# Mutations in a minibinder against the phage GA capsid protein

The site on the capsid protein of Enterobacteria phage GA posed a problem of mixed chemistry. Its strands, loops and short helical stretch placed small nonpolar side chains among hydroxyl groups and charges, so a binder had to cover hydrophobic surface while compensating polar groups for the water they lost.

Target sequence: ATLRSFVLVDNGGTGNVTVVPVSNANGVAEWLSNNSRSQAYRVTASYRASGADKRKYAIKLEVPKIVTQVVNGVELPGSAWKAYASIDLTIPIFAATDDVTVISKSLAGLFKVGNPIAEAISSQSGFYA

Starting binder, with 75 residues in a three-helix fold: SEEEEADRLMRRAERALRRLLRREQRLILYMPYDPRYDQAELKYEHAEYFYKHGNYRDARELAEEHLRAVDEIEQ

All structures and outcomes were computed, and experiments might show different effects on binding. Each variant was compared with the parent sequence, meaning the best design up to that point. Mutations were made only in the binder.

## 1. Positions 25 and 62

The first variant had leucine in place of Gln25, which grazed the target around Val28, and glutamine in place of Leu62, which rested on target Val71. It gave a slight loss of predicted affinity and was set aside. Leu25 packed against Val28 and Gln62 still met Val71, while binder Leu29 shifted from target Val28 to Ser46. These contacts did not clearly explain the loss.

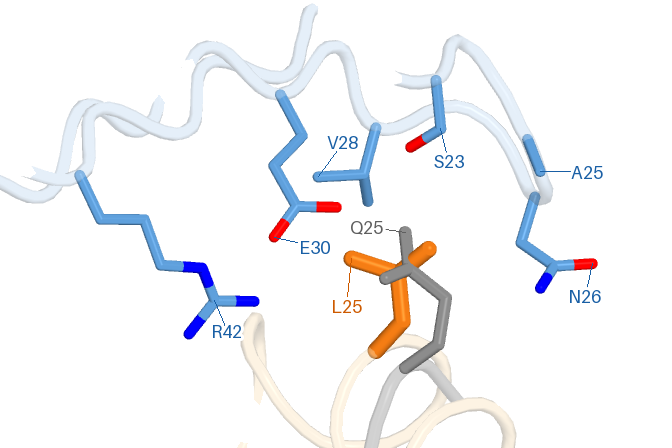
Leucine (orange) in place of binder Gln25 (gray), with target residues including Ala25, Val28 and Glu30 (blue). In every panel, a dashed line is a polar contact in that particular model; the text counts only contacts that most of the models share.

## 2. Positions 21, 25, 29 and 62

The same two mutations were joined by glutamine in place of Leu21, which lay against target Arg37, and phenylalanine in place of Leu29, a loop residue touching target Val28. The modelled consequence for complex formation was a gain, and this became the parent sequence.

Gln21 stayed against Arg37, while Phe29 spread across target Val28, Thr44, Ala45, Ser46, Ala58, Ile59 and Lys60. A broad ring plausibly suited this strand surface of mostly small side chains, although its effect was not separated from that of Gln21.

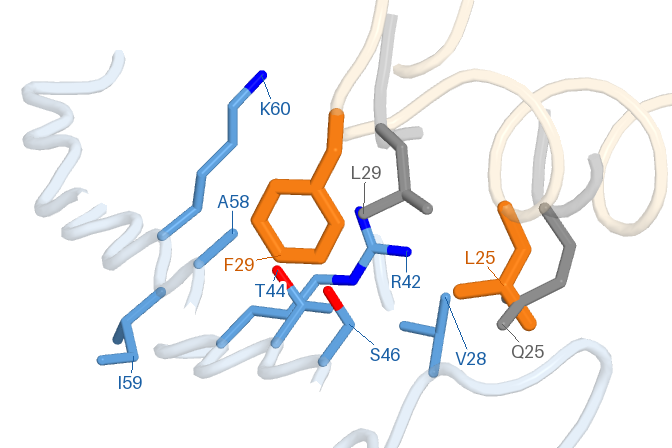
Phenylalanine in place of binder Leu29 and leucine in place of Gln25, with target Val28, Thr44, Ala58 and Lys60.

## 3. Positions 24 and 28

Glutamine went in place of Glu24, the salt-bridge partner of target Arg42, and tyrosine in place of Ile28, which touched target Val28, Thr44 and Lys60. For predicted binding the pair was harmful, and it was dropped. Tyr28 gained hydrogen bonds, but the salt bridge vanished and binder Phe29 left target Val28, Thr44 and Ala45. Either the missing charge or competition between the rings could have been responsible.

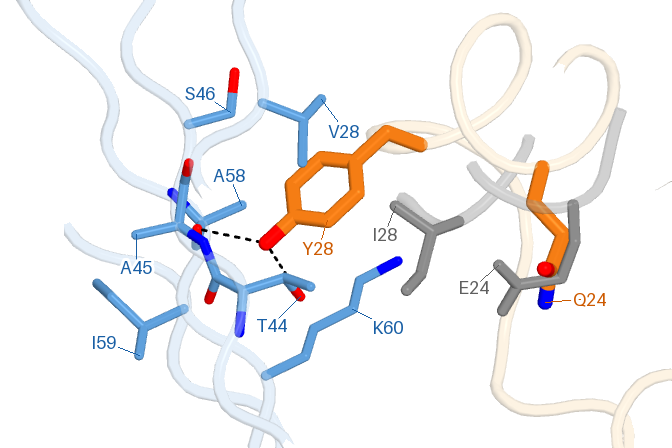
Tyrosine in place of binder Ile28 and glutamine in place of Glu24, with target Val28, Thr44 and Lys60.

## 4. Positions 28, 29, 38 and 58

This variant put histidine in place of Ile28 and serine in place of Phe29, both facing the target strands. It also had tyrosine in place of Asp38, which paired with target Lys82, and asparagine in place of Asp58, which hydrogen-bonded to target Asn72. The expected effect was weaker binding, so the parent sequence stood. Polar contacts formed, including one from Ser29 to target Arg48, but probably could not offset losing the phenyl ring and the Lys82 salt bridge.

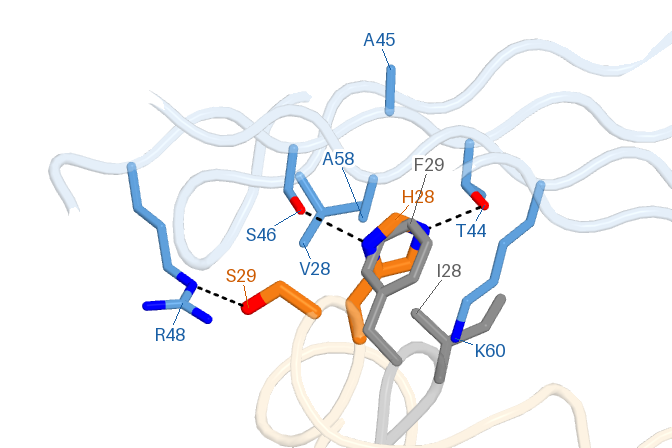
Histidine in place of binder Ile28 and serine in place of Phe29, with target Thr44, Ser46 and Arg48.

## 5. Positions 25, 29, 30 and 53

Glutamine in place of Leu25 and proline in place of Phe29 altered two residues touching target Val28. Glutamate in place of Tyr30 and arginine in place of His53 altered two without persistent contacts. Predicted affinity fell sharply, and the variant was discarded. The binder could not be placed reliably, so loss of the ring and distortion of the loop remained conjectures.

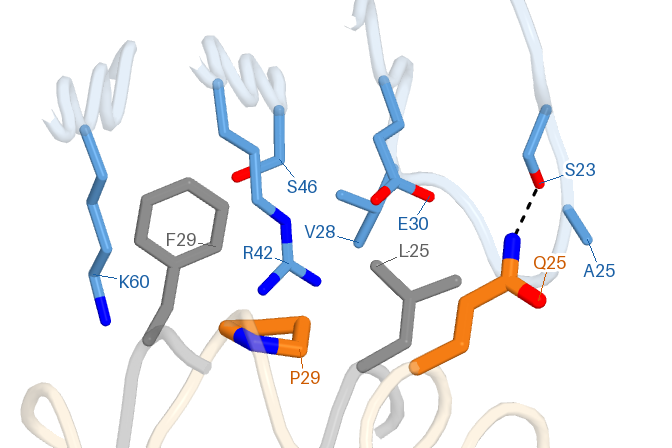
Proline in place of binder Phe29 and glutamine in place of Leu25, with target Val28, Ser46 and Lys60.

## 6. Positions 24, 28, 33 and 62

Tyrosine went in place of Glu24, the partner of target Arg42, and proline in place of Ile28, whose backbone hydrogen-bonded to target Lys60. Aspartate went in place of Tyr33, which leaned on target Lys82 and Tyr84, and tyrosine in place of Gln62, which brushed target Val71 and Asn72. The computed consequence was a large loss in complex formation, and none was kept. No dependable binding geometry emerged. Proline may have disturbed the first helix, but several interactions had been altered together.

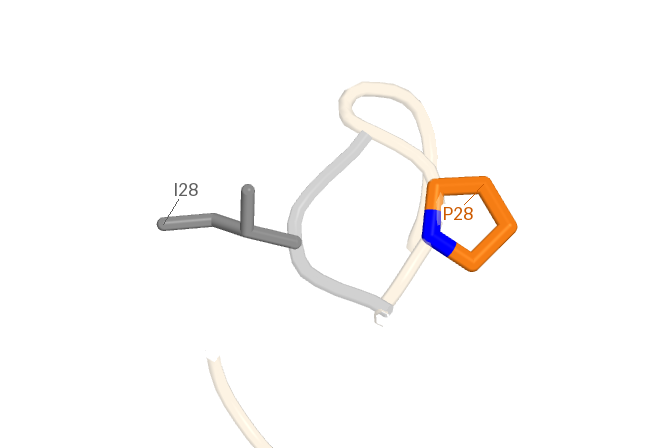
Proline in place of binder Ile28, with the parent binder laid onto the variant's pose.

## 7. Positions 21 and 29

The variant had tryptophan in place of Gln21, beside target Arg37, and histidine in place of Phe29, on the target strands. For modelled binding this was essentially inconsequential, and the parent sequence remained. Trp21 still met Arg37, while His29 kept much of the packing and hydrogen-bonded to target Thr44 and Ser46. This suggested that a polar ring could also serve there.

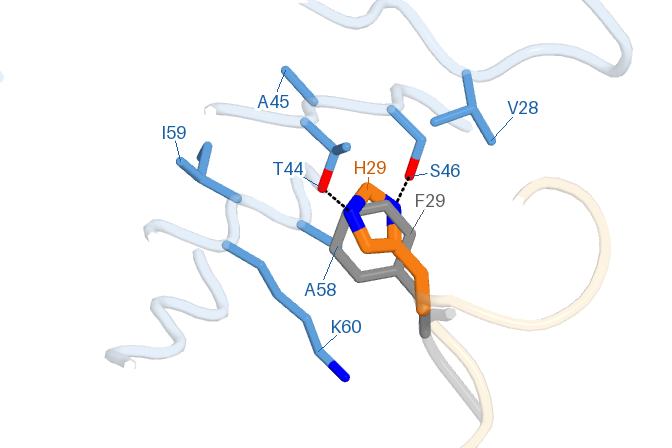
Histidine in place of binder Phe29, with target Thr44, Ser46, Ala58 and Lys60.

## 8. Position 58

Asparagine in place of Asp58, which hydrogen-bonded to target Asn72, was tested alone. Binding was expected to be neither stronger nor weaker, and the variant was not adopted. Asn58 preserved the hydrogen bond and packing, so this contact apparently needed no charge.

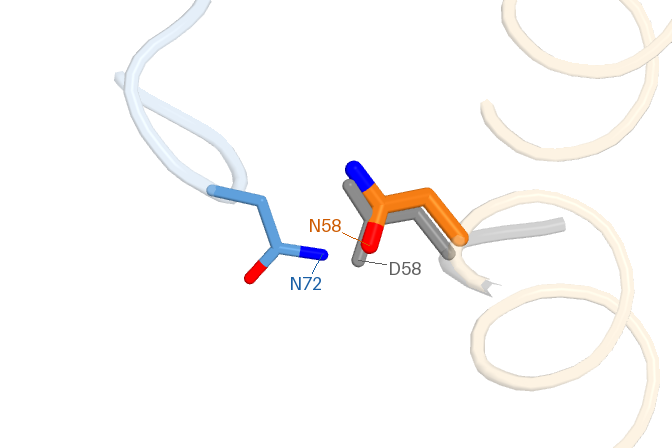
Asparagine in place of binder Asp58, with target Asn72.

## 9. Positions 45 and 58

Asparagine in place of Asp58 was combined with glutamine in place of Glu45, a second-helix residue hydrogen-bonded to target Ser36, Ser38 and Gln39. Predicted affinity rose, and both mutations entered the parent sequence.

Gln45 kept the bonds to Ser36 and Gln39, while binder Glu41 gained bonds to Ser38. Because Asn58 alone had made little difference, Gln45 was the likelier cause. A neutral amide may have been easier to remove from water, or may have relieved repulsion with Glu41, one turn away.

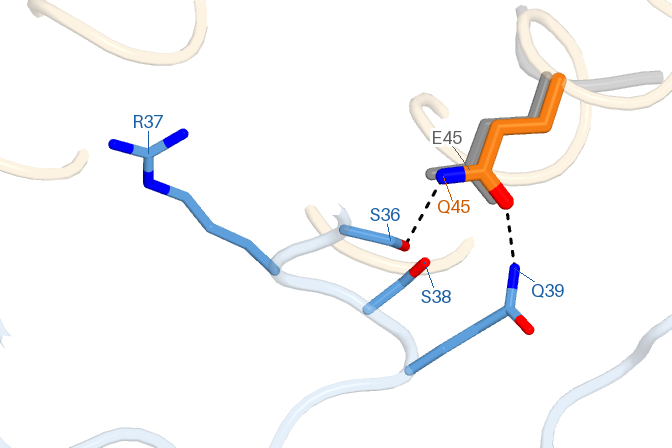
Glutamine in place of binder Glu45, with target Ser36, Ser38 and Gln39.

## 10. Position 38

Threonine was put in place of Asp38, which touched target Ser38 and formed a salt bridge with Lys82, close to the like charge of target Glu62. For predicted binding this was very harmful, and aspartate was retained. Thr38 still hydrogen-bonded to Lys82, but binder Glu41 lost contacts with target Ser36 and Arg37. The charge pair probably anchored the second helix in a way a hydroxyl could not.

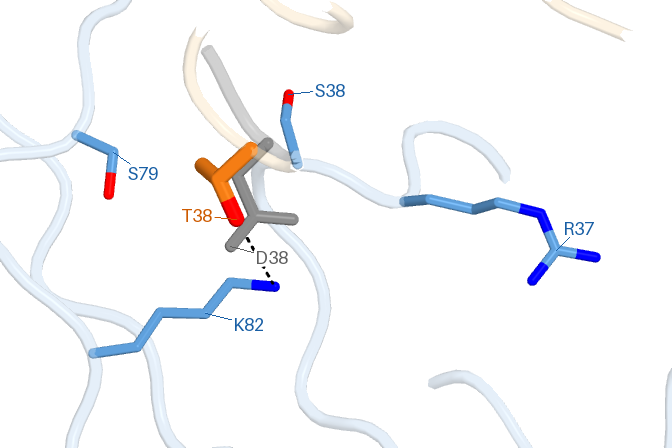
Threonine in place of binder Asp38, with target Arg37, Ser38, Ser79 and Lys82.

## 11. Positions 21, 25, 29 and 45

Phenylalanine went in place of Gln21, beside target Arg37, and glutamate in place of Gln45, bonded to target Ser36 and Gln39. Facing the strands, glutamine went in place of Leu25 and proline in place of Phe29. The expected effect was much weaker binding, and the variant was rejected. Pro29 reached only target Val28, which binder Gln25 and Ile28 no longer packed against. The shrunken hydrophobic contact and the restored charge at position 45 may both have contributed.

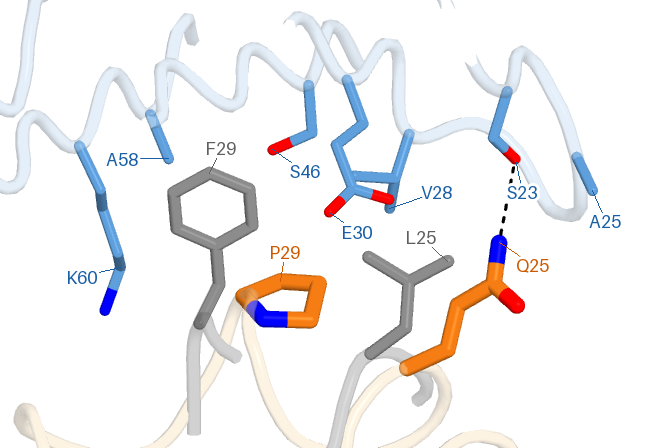
Proline in place of binder Phe29 and glutamine in place of Leu25, with target Ser23, Val28 and Ala58.

## 12. Position 61

This variant had leucine in place of Glu61, a third-helix residue hydrogen-bonded to target Asn72. It lost predicted affinity and was not carried forward. Leu61 found no lasting contact, consistent with a nonpolar side chain being unable to replace the bond to that amide.

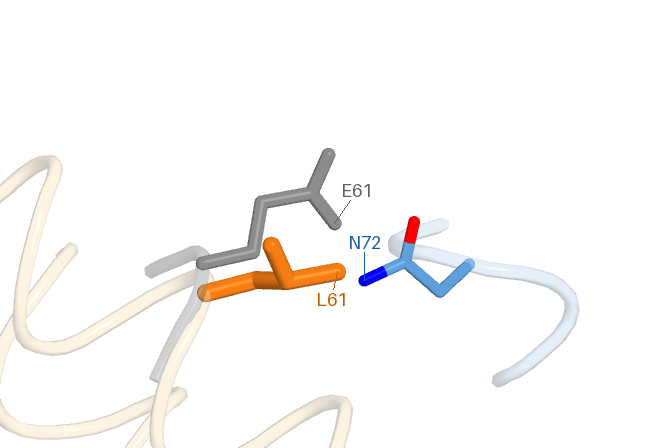
Leucine in place of binder Glu61, with target Asn72.

## 13. Positions 25, 28, 29 and 43

Glutamate in place of Leu25, leucine in place of Ile28 and proline in place of Phe29 changed the cluster around target Val28. Proline also went in place of Lys43, which had no stable target contact. The modelled consequence was a large loss in complex formation, leaving the parent sequence unchanged. The binder's placement was too uncertain to assign contacts. Disruption of the cluster and a proline within the second helix were both plausible causes.

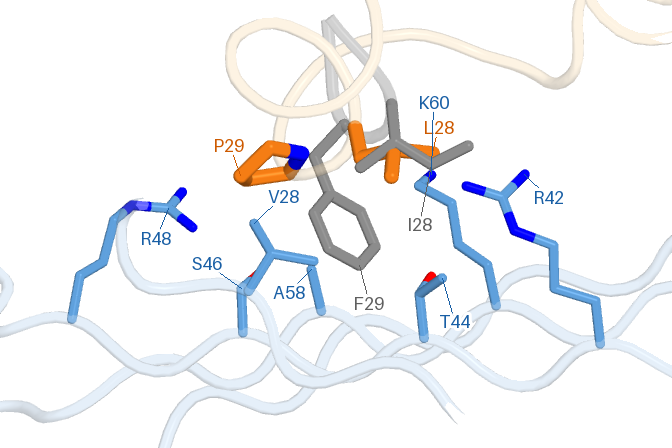
Proline in place of binder Phe29 and leucine in place of Ile28, with target Val28, Thr44 and Lys60.

## 14. Positions 58 and 65

Aspartate went in place of Asn58, the partner of target Asn72, and glutamine in place of Glu65, which made no regular contact. For predicted binding the pair was slightly beneficial, and both were kept. The contacts were unchanged and offered no explanation.

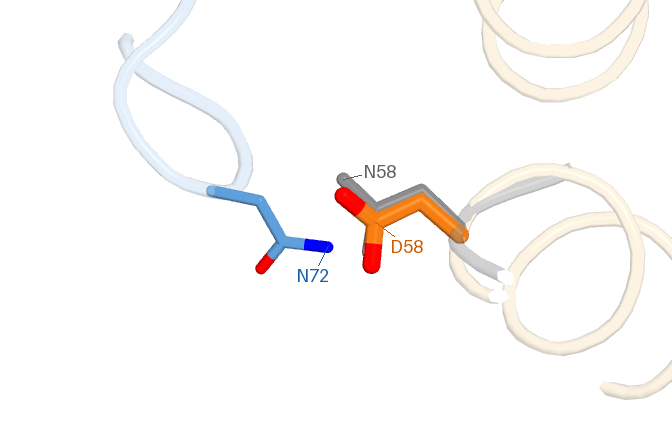
Aspartate in place of binder Asn58, with target Asn72.

## 15. Position 45

Isoleucine was put in place of Gln45, which hydrogen-bonded to target Ser36 and Gln39. The expected effect was slightly stronger binding, and the mutation was adopted. Ile45 only skimmed target Ser36, Ser38 and Pro77, while binder His46 exchanged a hydrogen bond to target Gln69 for packing. The hydrogen bonds at position 45 thus seemed dispensable, perhaps because they barely repaid the cost of shedding water.

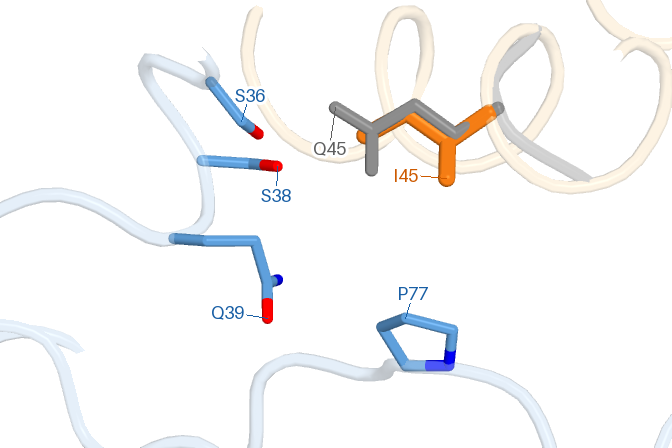
Isoleucine in place of binder Gln45, with target Ser36, Ser38, Gln39 and Pro77.

## The final design and the target's preferences

Variant 15 was the best overall, with far better predicted binding than the start and an interface modelled with moderate confidence. Its new residues were Gln21, Leu25, Phe29, Ile45, Gln62 and Gln65.

Final sequence: SEEEEADRLMRRAERALRRLQRRELRLIFYMPYDPRYDQAELKYIHAEYFYKHGNYRDAREQAEQHLRAVDEIEQ

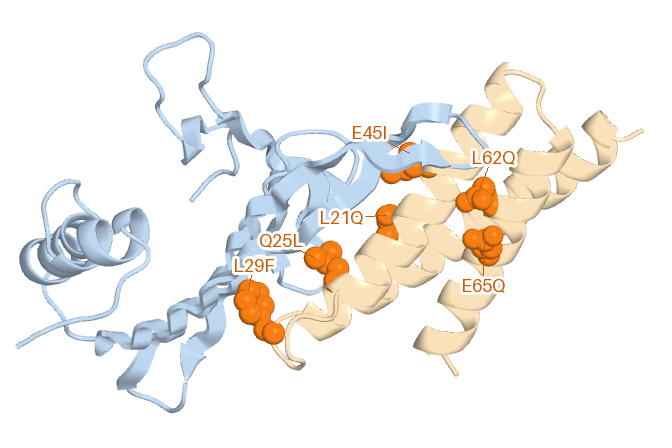
The final complex, with the target pale blue, the binder pale orange and side chains differing from the start as orange spheres.

On the target strands around Val28, Thr44 and Ala58, the predictions favored nonpolar binder residues at 25 and 28 beside a flat ring at 29, with histidine an apparent alternative to phenylalanine. The backbones of binder Ile28 and Met31 hydrogen-bonded to target Lys60, and binder Tyr33 rested on target Lys82 and Tyr84. Binder His46, Tyr49 and Phe50 covered target Val71, Val74 and Leu76, although these three positions were never varied.

Among polar contacts, the predictions favored aspartate at 38 opposite target Lys82, a hydrogen-bonding side chain at 61 for target Asn72 and, less certainly, glutamate at 24 opposite target Arg42. Position 58 accepted aspartate or asparagine, while position 45 did better uncharged. The predictions disfavored giving up salt bridges or ring packing for extra hydrogen bonds. They also disfavored every variant with proline at 28, 29 or 43, though each of those carried other mutations as well.